# A nanobody against Dscam2, variant by variant

The starting design is a 119-residue nanobody (VHH) that sits with all three CDR loops against a set of strands and adjoining loops on its target, the Down syndrome cell adhesion molecule-like protein Dscam2 from Entelegynae.

Target sequence, possibly a single domain of the protein: MLLRGPKFTLEPPPKVQFSNSSGTAIPCAADGRPTPVITWMKNEGQVIQDILGLRHVRHDGSLVFSPFSPDEYRADIHAATYRCIATNSVGAIASRDINVRASK

Starting nanobody: EVQLVESGGGLVKPGGSLRLSCAASGFTFSWSWFAWFRQAPGKEREFVSKIFNANFIYYADSVKGRFTISRDNAKNSLYLQMNSLRAEDTAVYYCARADIRKGPELDIWGQGTLVTVSS

Structure prediction before any mutation:
Amino acid sequence: MLLRGPKFTLEPPPKVQFSNSSGTAIPCAADGRPTPVITWMKNEGQVIQDILGLRHVRHDGSLVFSPFSPDEYRADIHAATYRCIATNSVGAIASRDINVRASK
Amino acid sequence: EVQLVESGGGLVKPGGSLRLSCAASGFTFSWSWFAWFRQAPGKEREFVSKIFNANFIYYADSVKGRFTISRDNAKNSLYLQMNSLRAEDTAVYYCARADIRKGPELDIWGQGTLVTVSS
């Protein structure tokens, strides 16, 4: 079996802004053998966890920010730098920095 | 200065256990994935194990079930627990890292620690 390390096929943009009323989804995809798994990390190198009602990683690799009320705003979620990580048995790579900013 | 330093090698009887350590300095540990490789005399360096985090741990078939890789980010240390050692595990063991922000290549290597499995 021929193995191949991850390579991004859809790398996220460097800046993402969205409103609390709409939320957003940030796509990320990579190719490789075996097929890479997509995860996400924050600027300090913390692997992100799903937070019910605010943030989760979809099965297609997208980082999803749910719509939220203004009192649910959290700077550590809604004003942070993220990277998409593609990992398989051969290796791991990180995307460019993605500066995420939610309004109110 | 960026460094990886292996320790814990030695002489052990077949069936015995040994724990290797790899101390890291001079770089951000959390953006790195780490690997252990080994090189027996007269052979090419071969993959043993690699780790990014608890969900991404891989082993060569020859060591699966006997070796356990781990990392402790607070101590900037990488470990390899080697159980049920066999004569064919005799080698110089190296730790290595890749910075996943730069790319997939292992760019920092330790100098190695010798493991001898012999009666």

Residues are numbered sequentially along each chain, not by an antibody scheme. All structures here are computed rather than measured, as is every verdict on whether binding rises, falls or holds.

In the binder's CDR1, Ser30 and Trp31 meet the target around its Asn43–Gly45 loop, while Trp33 lies on Gly91 and Ala92. In CDR2, Phe52 and Phe56 cover the target's strands, and Lys50 and Tyr58 reach its Asn88–Val90 stretch. In CDR3, Ile100 runs alongside target Ala92–Ala94, and Arg101 rests on target Arg83.

Each variant is made from, and compared with, the baseline, meaning the best design so far. All replacements are in the binder.

## 1. Trp33Tyr, Ile100Leu and Pro104Ser

Trp33 touches target Gly91 and Ala92, Ile100 contacts Ile85 and Ala92–Ala94, and Pro104 grazes Ala92 and Ile93. What do Trp33Tyr, Ile100Leu and Pro104Ser together do to affinity?

They sharply lower predicted affinity, and the variant has no reliable binding pose. Even conservative replacements may spoil a close fit along this strand, though none can be blamed individually.

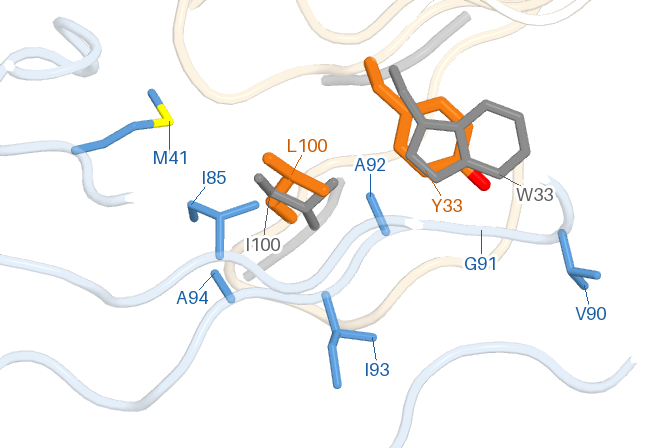
Ile100Leu and Trp33Tyr near target Ile85 and Val90–Ala94, with old side chains in gray, new ones in orange and target residues in blue. These views use one predicted model apiece and draw its polar contacts as dashes; the discussion ignores those that don't recur across predictions.

## 2. Trp31Tyr

Trp31 lies against target Met41, Asn43, Gly45 and Arg83. Does the Trp31Tyr variant hold onto the target as well as before?

Yes, it is predicted to hold about as well, and the baseline stays. Tyrosine loses Asn43 but keeps the other partners, suggesting that a smaller aromatic ring can do much the same job. Binder Arg101 also comes close to the like charge of target Arg83.

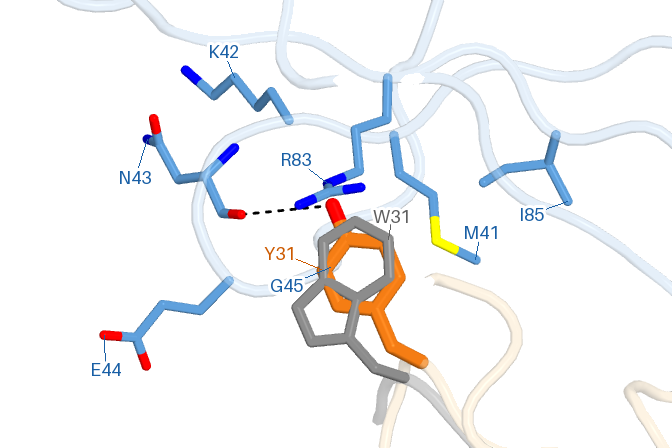
Trp31Tyr beside target Met41–Gly45, Arg83 and Ile85.

## 3. Tyr58Ala

Tyr58 rests on target Asn88 and Ser89. Would the Tyr58Ala variant be preferred over the baseline?

Yes, it is predicted to bind better and becomes the baseline. Ala58 makes no consistent contact, and the nanobody shifts. Binder Ser30 and Trp31 gain hydrogen bonds to the backbone of target Gly45 and Asn43, respectively, and Phe52 gains target Thr87. In exchange, binder Trp33 leaves Gly91, Phe56 leaves Val37, and Lys50 loses its bond to Ser89. The benefit probably comes from this new seating more than from alanine itself.

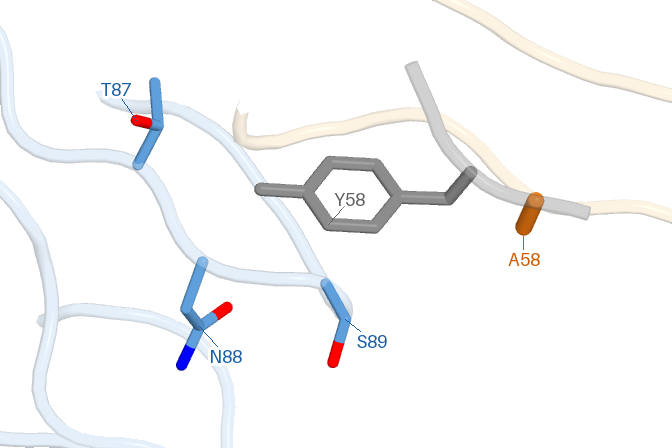
Tyr58Ala next to target Thr87, Asn88 and Ser89.

## 4. Ser30Asp, Phe56His and Arg101Ile

Ser30 now hydrogen-bonds to target Gly45, Phe56 covers Ser89–Ala92, and Arg101 leans on Arg83. Is the combination of Ser30Asp, Phe56His and Arg101Ile an upgrade or a downgrade?

It is a large predicted downgrade, with no trustworthy placement on the target. A more polar ring may suit the surface around target Val90 and Ala92 poorly, but the two changes in charge could also matter.

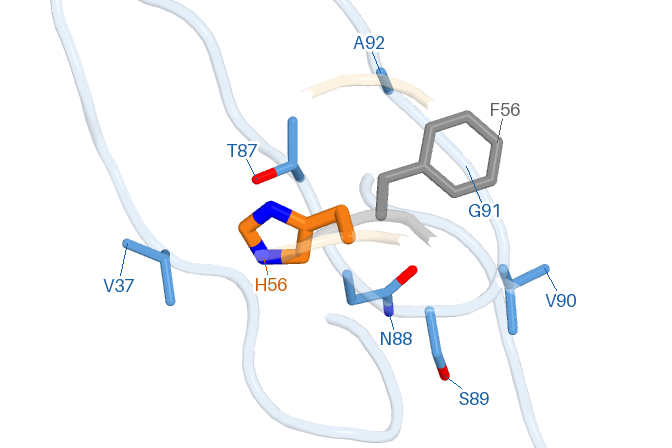
Phe56His near target Thr87–Ala92, with the variant laid onto the earlier design's pose.

## 5. Lys50Gln

In this baseline, Lys50 only brushes target Ser89 and Val90. Does Lys50Gln improve binding?

No, computed binding becomes far worse, and no dependable pose emerges. Such light contact does not explain so large a loss. Lysine's reach and positive charge may suit the loop's backbone carbonyls in a way that shorter, neutral glutamine cannot match.

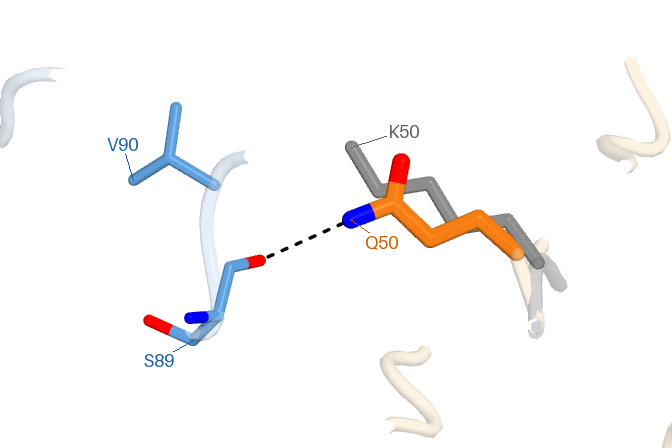
Lys50Gln beside target Ser89 and Val90.

## 6. Phe56Ile

The ring of Phe56 spreads over target Ser89, Val90, Gly91 and Ala92. Is Phe56Ile bad news for binding?

Yes, predicted binding suffers badly, and the nanobody cannot be placed with confidence. Isoleucine is also hydrophobic, so shape seems to matter: a flat ring can lie along a stretch of small residues more closely than a branched chain can.

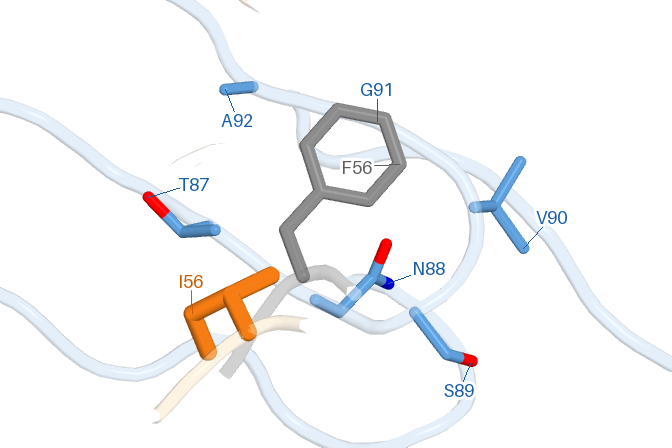
Phe56Ile against target Thr87–Ala92.

## 7. Thr28Arg, Trp31His and Asn53His

Thr28 in CDR1 skims target Glu44, and Asn53 in CDR2 skims Thr87. Trp31 sits among target Met41, Asn43, Gly45, Arg83 and Ile85. What do Thr28Arg, Trp31His and Asn53His do to affinity?

Expected affinity falls steeply, leaving the pose uncertain. Shrinking the well-engaged tryptophan to a small polar ring is a plausible cause, although this variant does not isolate it.

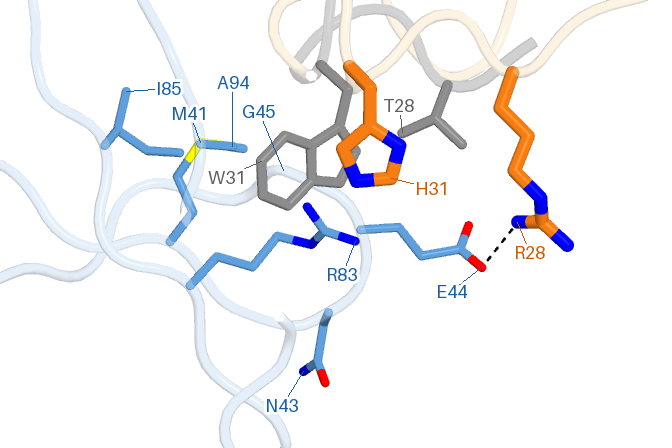
Trp31His and Thr28Arg near target Met41, Asn43–Gly45 and Arg83.

## 8. Ser30Arg, Phe52Lys and Ile100Pro

Ser30 bonds to target Gly45, Phe52 contacts Ile85, Thr87 and Ala92, and Ile100 contacts Ile85, Ala92 and Ala94. With Ser30Arg, Phe52Lys and Ile100Pro, does the nanobody hold on as well as before?

No, its modelled hold is far weaker, with no convincing pose. Lysine brings a charge to a largely nonpolar patch, and proline restricts the CDR3 backbone and removes an amide hydrogen. Either could hurt, as could the bulky arginine.

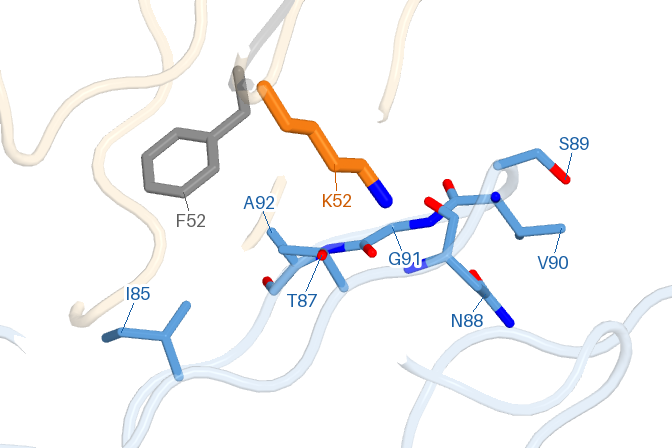
Phe52Lys near target Ile85, Thr87 and Ala92, with the variant overlaid on the earlier design's pose.

## 9. Ser30Arg

Ser30 touches target Gly45 and hydrogen-bonds to its backbone. Would Ser30Arg alone be preferred over the baseline?

No, the baseline is predicted to bind better. Arginine still touches Gly45 but loses the hydrogen bond, and a small hydroxyl side chain probably fits this loop more comfortably. The loss is milder than in variant 8, suggesting that the other replacements there added to the damage.

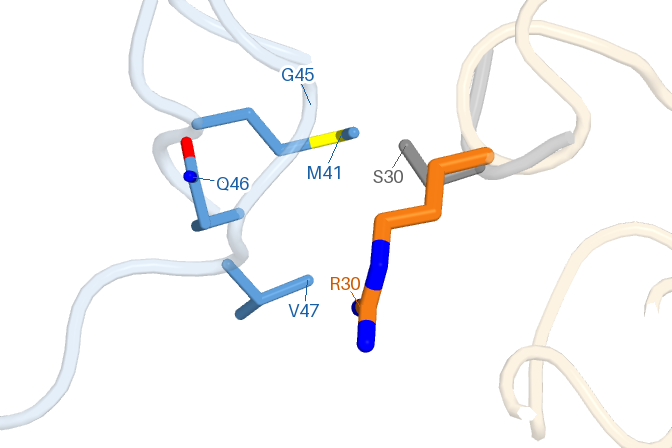
Ser30Arg beside target Met41 and Gly45–Val47.

## 10. Asn55Leu

Asn55 in CDR2 sits against target Val37. Is Asn55Leu an upgrade or a downgrade?

It is a predicted downgrade. Leucine looks like a natural partner for valine, yet it makes no lasting contact with the target. Meanwhile, target Thr87 passes from binder Phe52 to Phe56. Asparagine often supports tight turns, so replacing it may reshape CDR2.

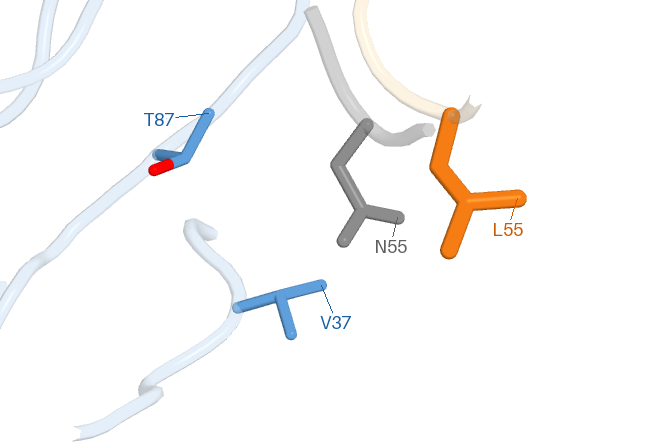
Asn55Leu with target Val37 and Thr87.

## 11. Lys50Asn, Asn53Asp and Arg101Tyr

Lys50 lightly meets target Ser89 and Val90, Asn53 just reaches Thr87, and Arg101 lies on Arg83. Do Lys50Asn, Asn53Asp and Arg101Tyr improve binding?

No, they make predicted binding much worse, and no clear pose results. Losing Lys50 may be enough, given variant 5, but the other two replacements cannot be cleared.

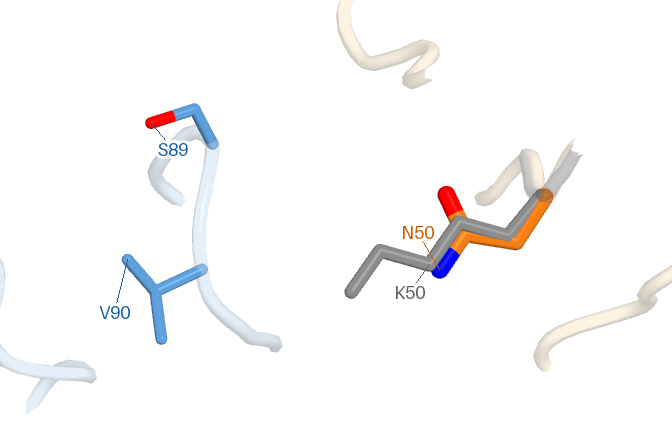
Lys50Asn near target Ser89 and Val90, with the variant set onto the earlier design's pose.

## 12. Trp31Arg, Phe52Tyr and Phe56Thr

Trp31 spans the target from its Asn43 loop to Arg83 and Ile85. Phe52 contacts target Ile85, Thr87 and Ala92, while Phe56 covers Ser89–Ala92. Are Trp31Arg, Phe52Tyr and Phe56Thr bad news for binding?

Yes, computed binding drops heavily, with no credible pose. All three positions become more polar, and the new arginine would face the positive charge of target Arg83. Any of these changes could contribute.

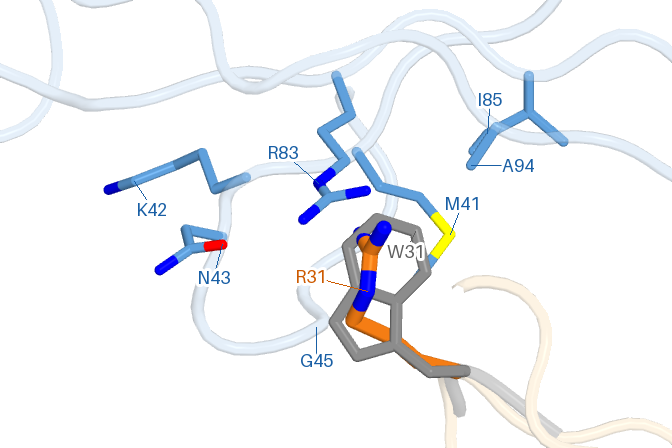
Trp31Arg near target Met41, Asn43 and Arg83, with the variant superimposed on the earlier design's pose.

## 13. Phe52Tyr

Phe52 nestles against target Ile85, Thr87 and Ala92. What does Phe52Tyr by itself do to affinity?

It greatly lowers predicted affinity, and the pose is no longer well defined. The only addition is a hydroxyl group, which may lack room or a hydrogen-bond partner on this mostly nonpolar surface.

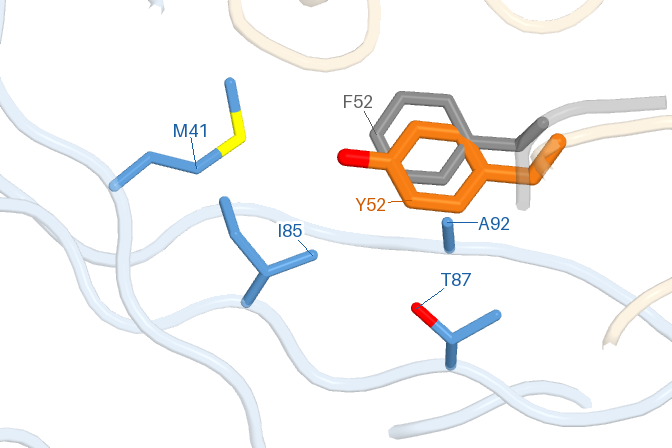
Phe52Tyr among target Met41, Ile85, Thr87 and Ala92.

## 14. Trp31Ser

Trp31 contacts target Met41, Asn43, Gly45, Arg83 and Ile85, and hydrogen-bonds to the Asn43 backbone. Does the Trp31Ser variant hold onto the target as well as the baseline?

No, it is expected to hold far less well and has no reliable placement. Since tyrosine is tolerated here in the starting design, the likely need is a broad aromatic face, which serine lacks.

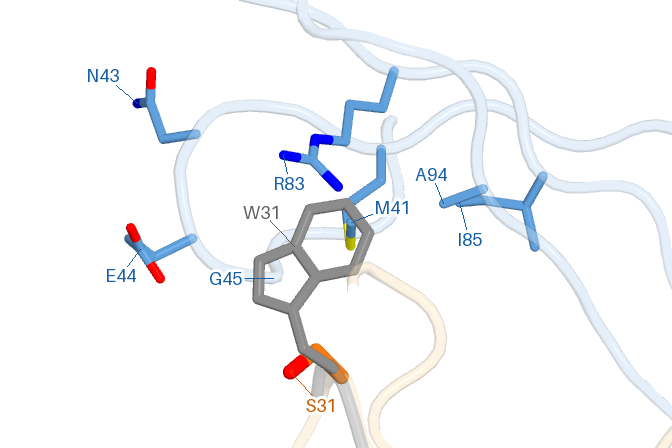
Trp31Ser beside target Met41, Asn43–Gly45, Arg83 and Ile85.

## 15. Lys50Val, Phe52Leu and Phe56Val

Lys50 grazes target Ser89 and Val90, Phe52 lies on Ile85, Thr87 and Ala92, and Phe56 lies on Ser89–Ala92. Would a variant with Lys50Val, Phe52Leu and Phe56Val be preferred?

No, the baseline is predicted to bind far better, and the variant's pose is unresolved. The effects cannot be separated, but they fit the idea that hydrophobicity alone does not replace CDR2's rings and lysine.

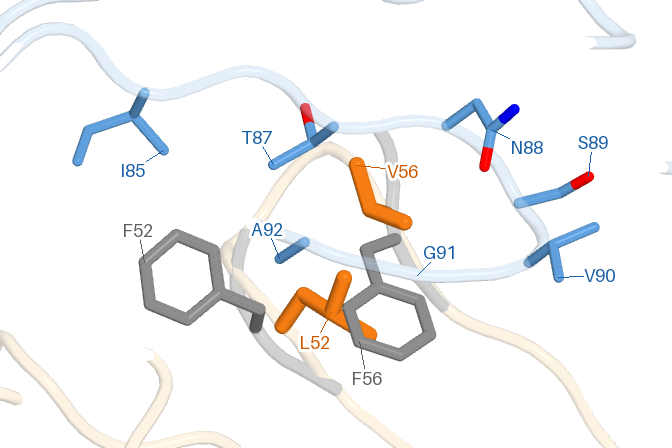
Phe56Val and Phe52Leu near target Ile85 and Thr87–Ala92, with the variant laid onto the earlier design's pose.

## 16. Asn53Pro, Ala58Tyr and Pro104Asp

Asn53 makes only glancing contact with target Thr87, while Ala58 and Pro104 have no regular partners on the target. Is the combination of Asn53Pro, Ala58Tyr and Pro104Asp an upgrade or a downgrade?

It is a large predicted upgrade and becomes the baseline. Pro53 meets target Met41, and the restored Tyr58 returns to Asn88 and Ser89. In CDR3, Asp104 touches target Gly91 and hydrogen-bonds to the Ala92 backbone.

The pose shifts again. Binder Lys50 regains its bond to target Ser89, Phe56 takes over Val37 from binder Asn55, and Phe52 trades Ile85 for Gly91. Ser30 loses its bond to target Gly45. Proline may steady CDR2 while offering methionine a nonpolar surface, and aspartate suits an exposed backbone amide, but no single replacement can take the credit.

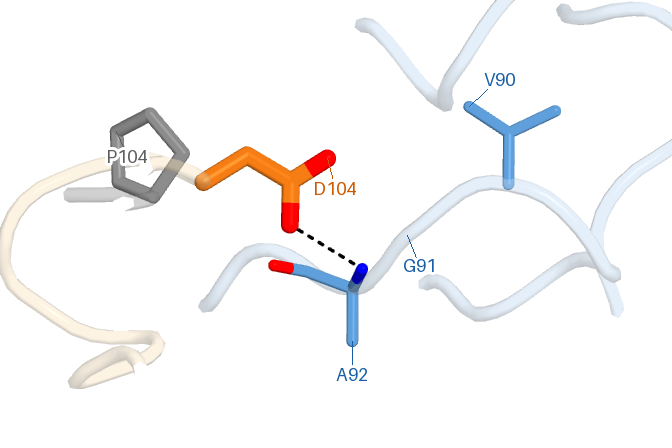
Pro104Asp next to target Val90, Gly91 and Ala92.

## 17. Ser30Thr

Ser30 now simply rests against target Gly45. Does Ser30Thr improve binding?

No, it is predicted to be roughly neutral, so serine stays. Threonine keeps the Gly45 contact, and its extra methyl group appears neither to help nor to interfere.

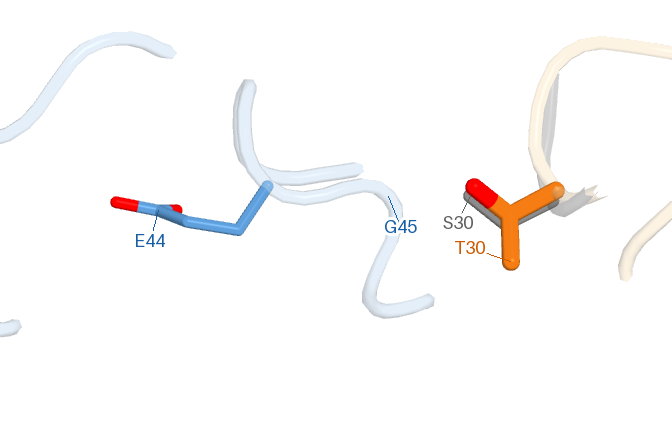
Ser30Thr beside target Glu44 and Gly45.

## What this target wants from a binder

The best design overall is variant 16: EVQLVESGGGLVKPGGSLRLSCAASGFTFSWSWFAWFRQAPGKEREFVSKIFPANFIYYADSVKGRFTISRDNAKNSLYLQMNSLRAEDTAVYYCARADIRKGDELDIWGQGTLVTVSS

It is predicted to bind far better than the starting design, and its modelled interface is confident. Because Tyr58Ala is reversed, only Asn53Pro and Pro104Asp separate it from the start, so the net gain belongs to that pair.

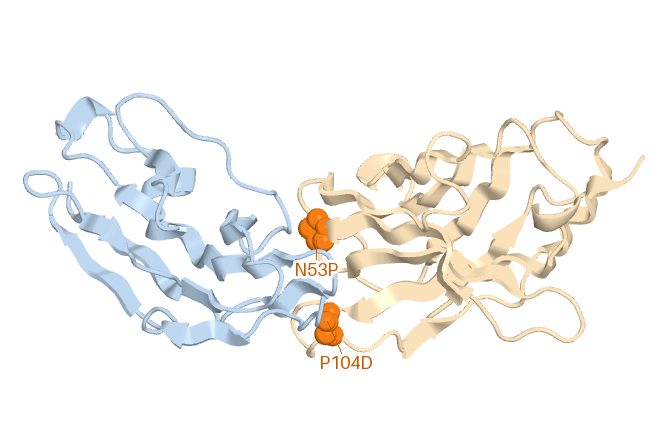
The whole final complex, with the target in pale blue, the binder in pale orange and the side chains from Asn53Pro and Pro104Asp as orange spheres.

In CDR1, the predictions favor a large aromatic residue at position 31, facing target Met41, Asn43, Gly45 and Arg83, with a small serine or threonine at 30.

In CDR2, they favor phenylalanine at both 52 and 56, on the strands around target Thr87, and lysine at 50, bonding to the backbone of target Ser89 and Val90. Binder Ala54 adds contact with target Thr39 and Val47. Position 58 depends on context: alanine improves on the start, yet the best design has tyrosine.

In CDR3, the favored design keeps Ile100, which lies on target Ile85 and Ala92–Ala94 and bonds backbone to backbone with Ala94, and it keeps Arg101 against target Arg83. Neither position is tested alone. The predictions also favor binder Asp104, at the target's Ala92 backbone, together with Pro53 against target Met41.

They argue against serine at binder position 31, arginine at 30, glutamine at 50 and leucine at 55. Even mild-looking replacements of the CDR2 rings, a hydroxyl added at 52 or a branched chain at 56, are predicted to cost a great deal.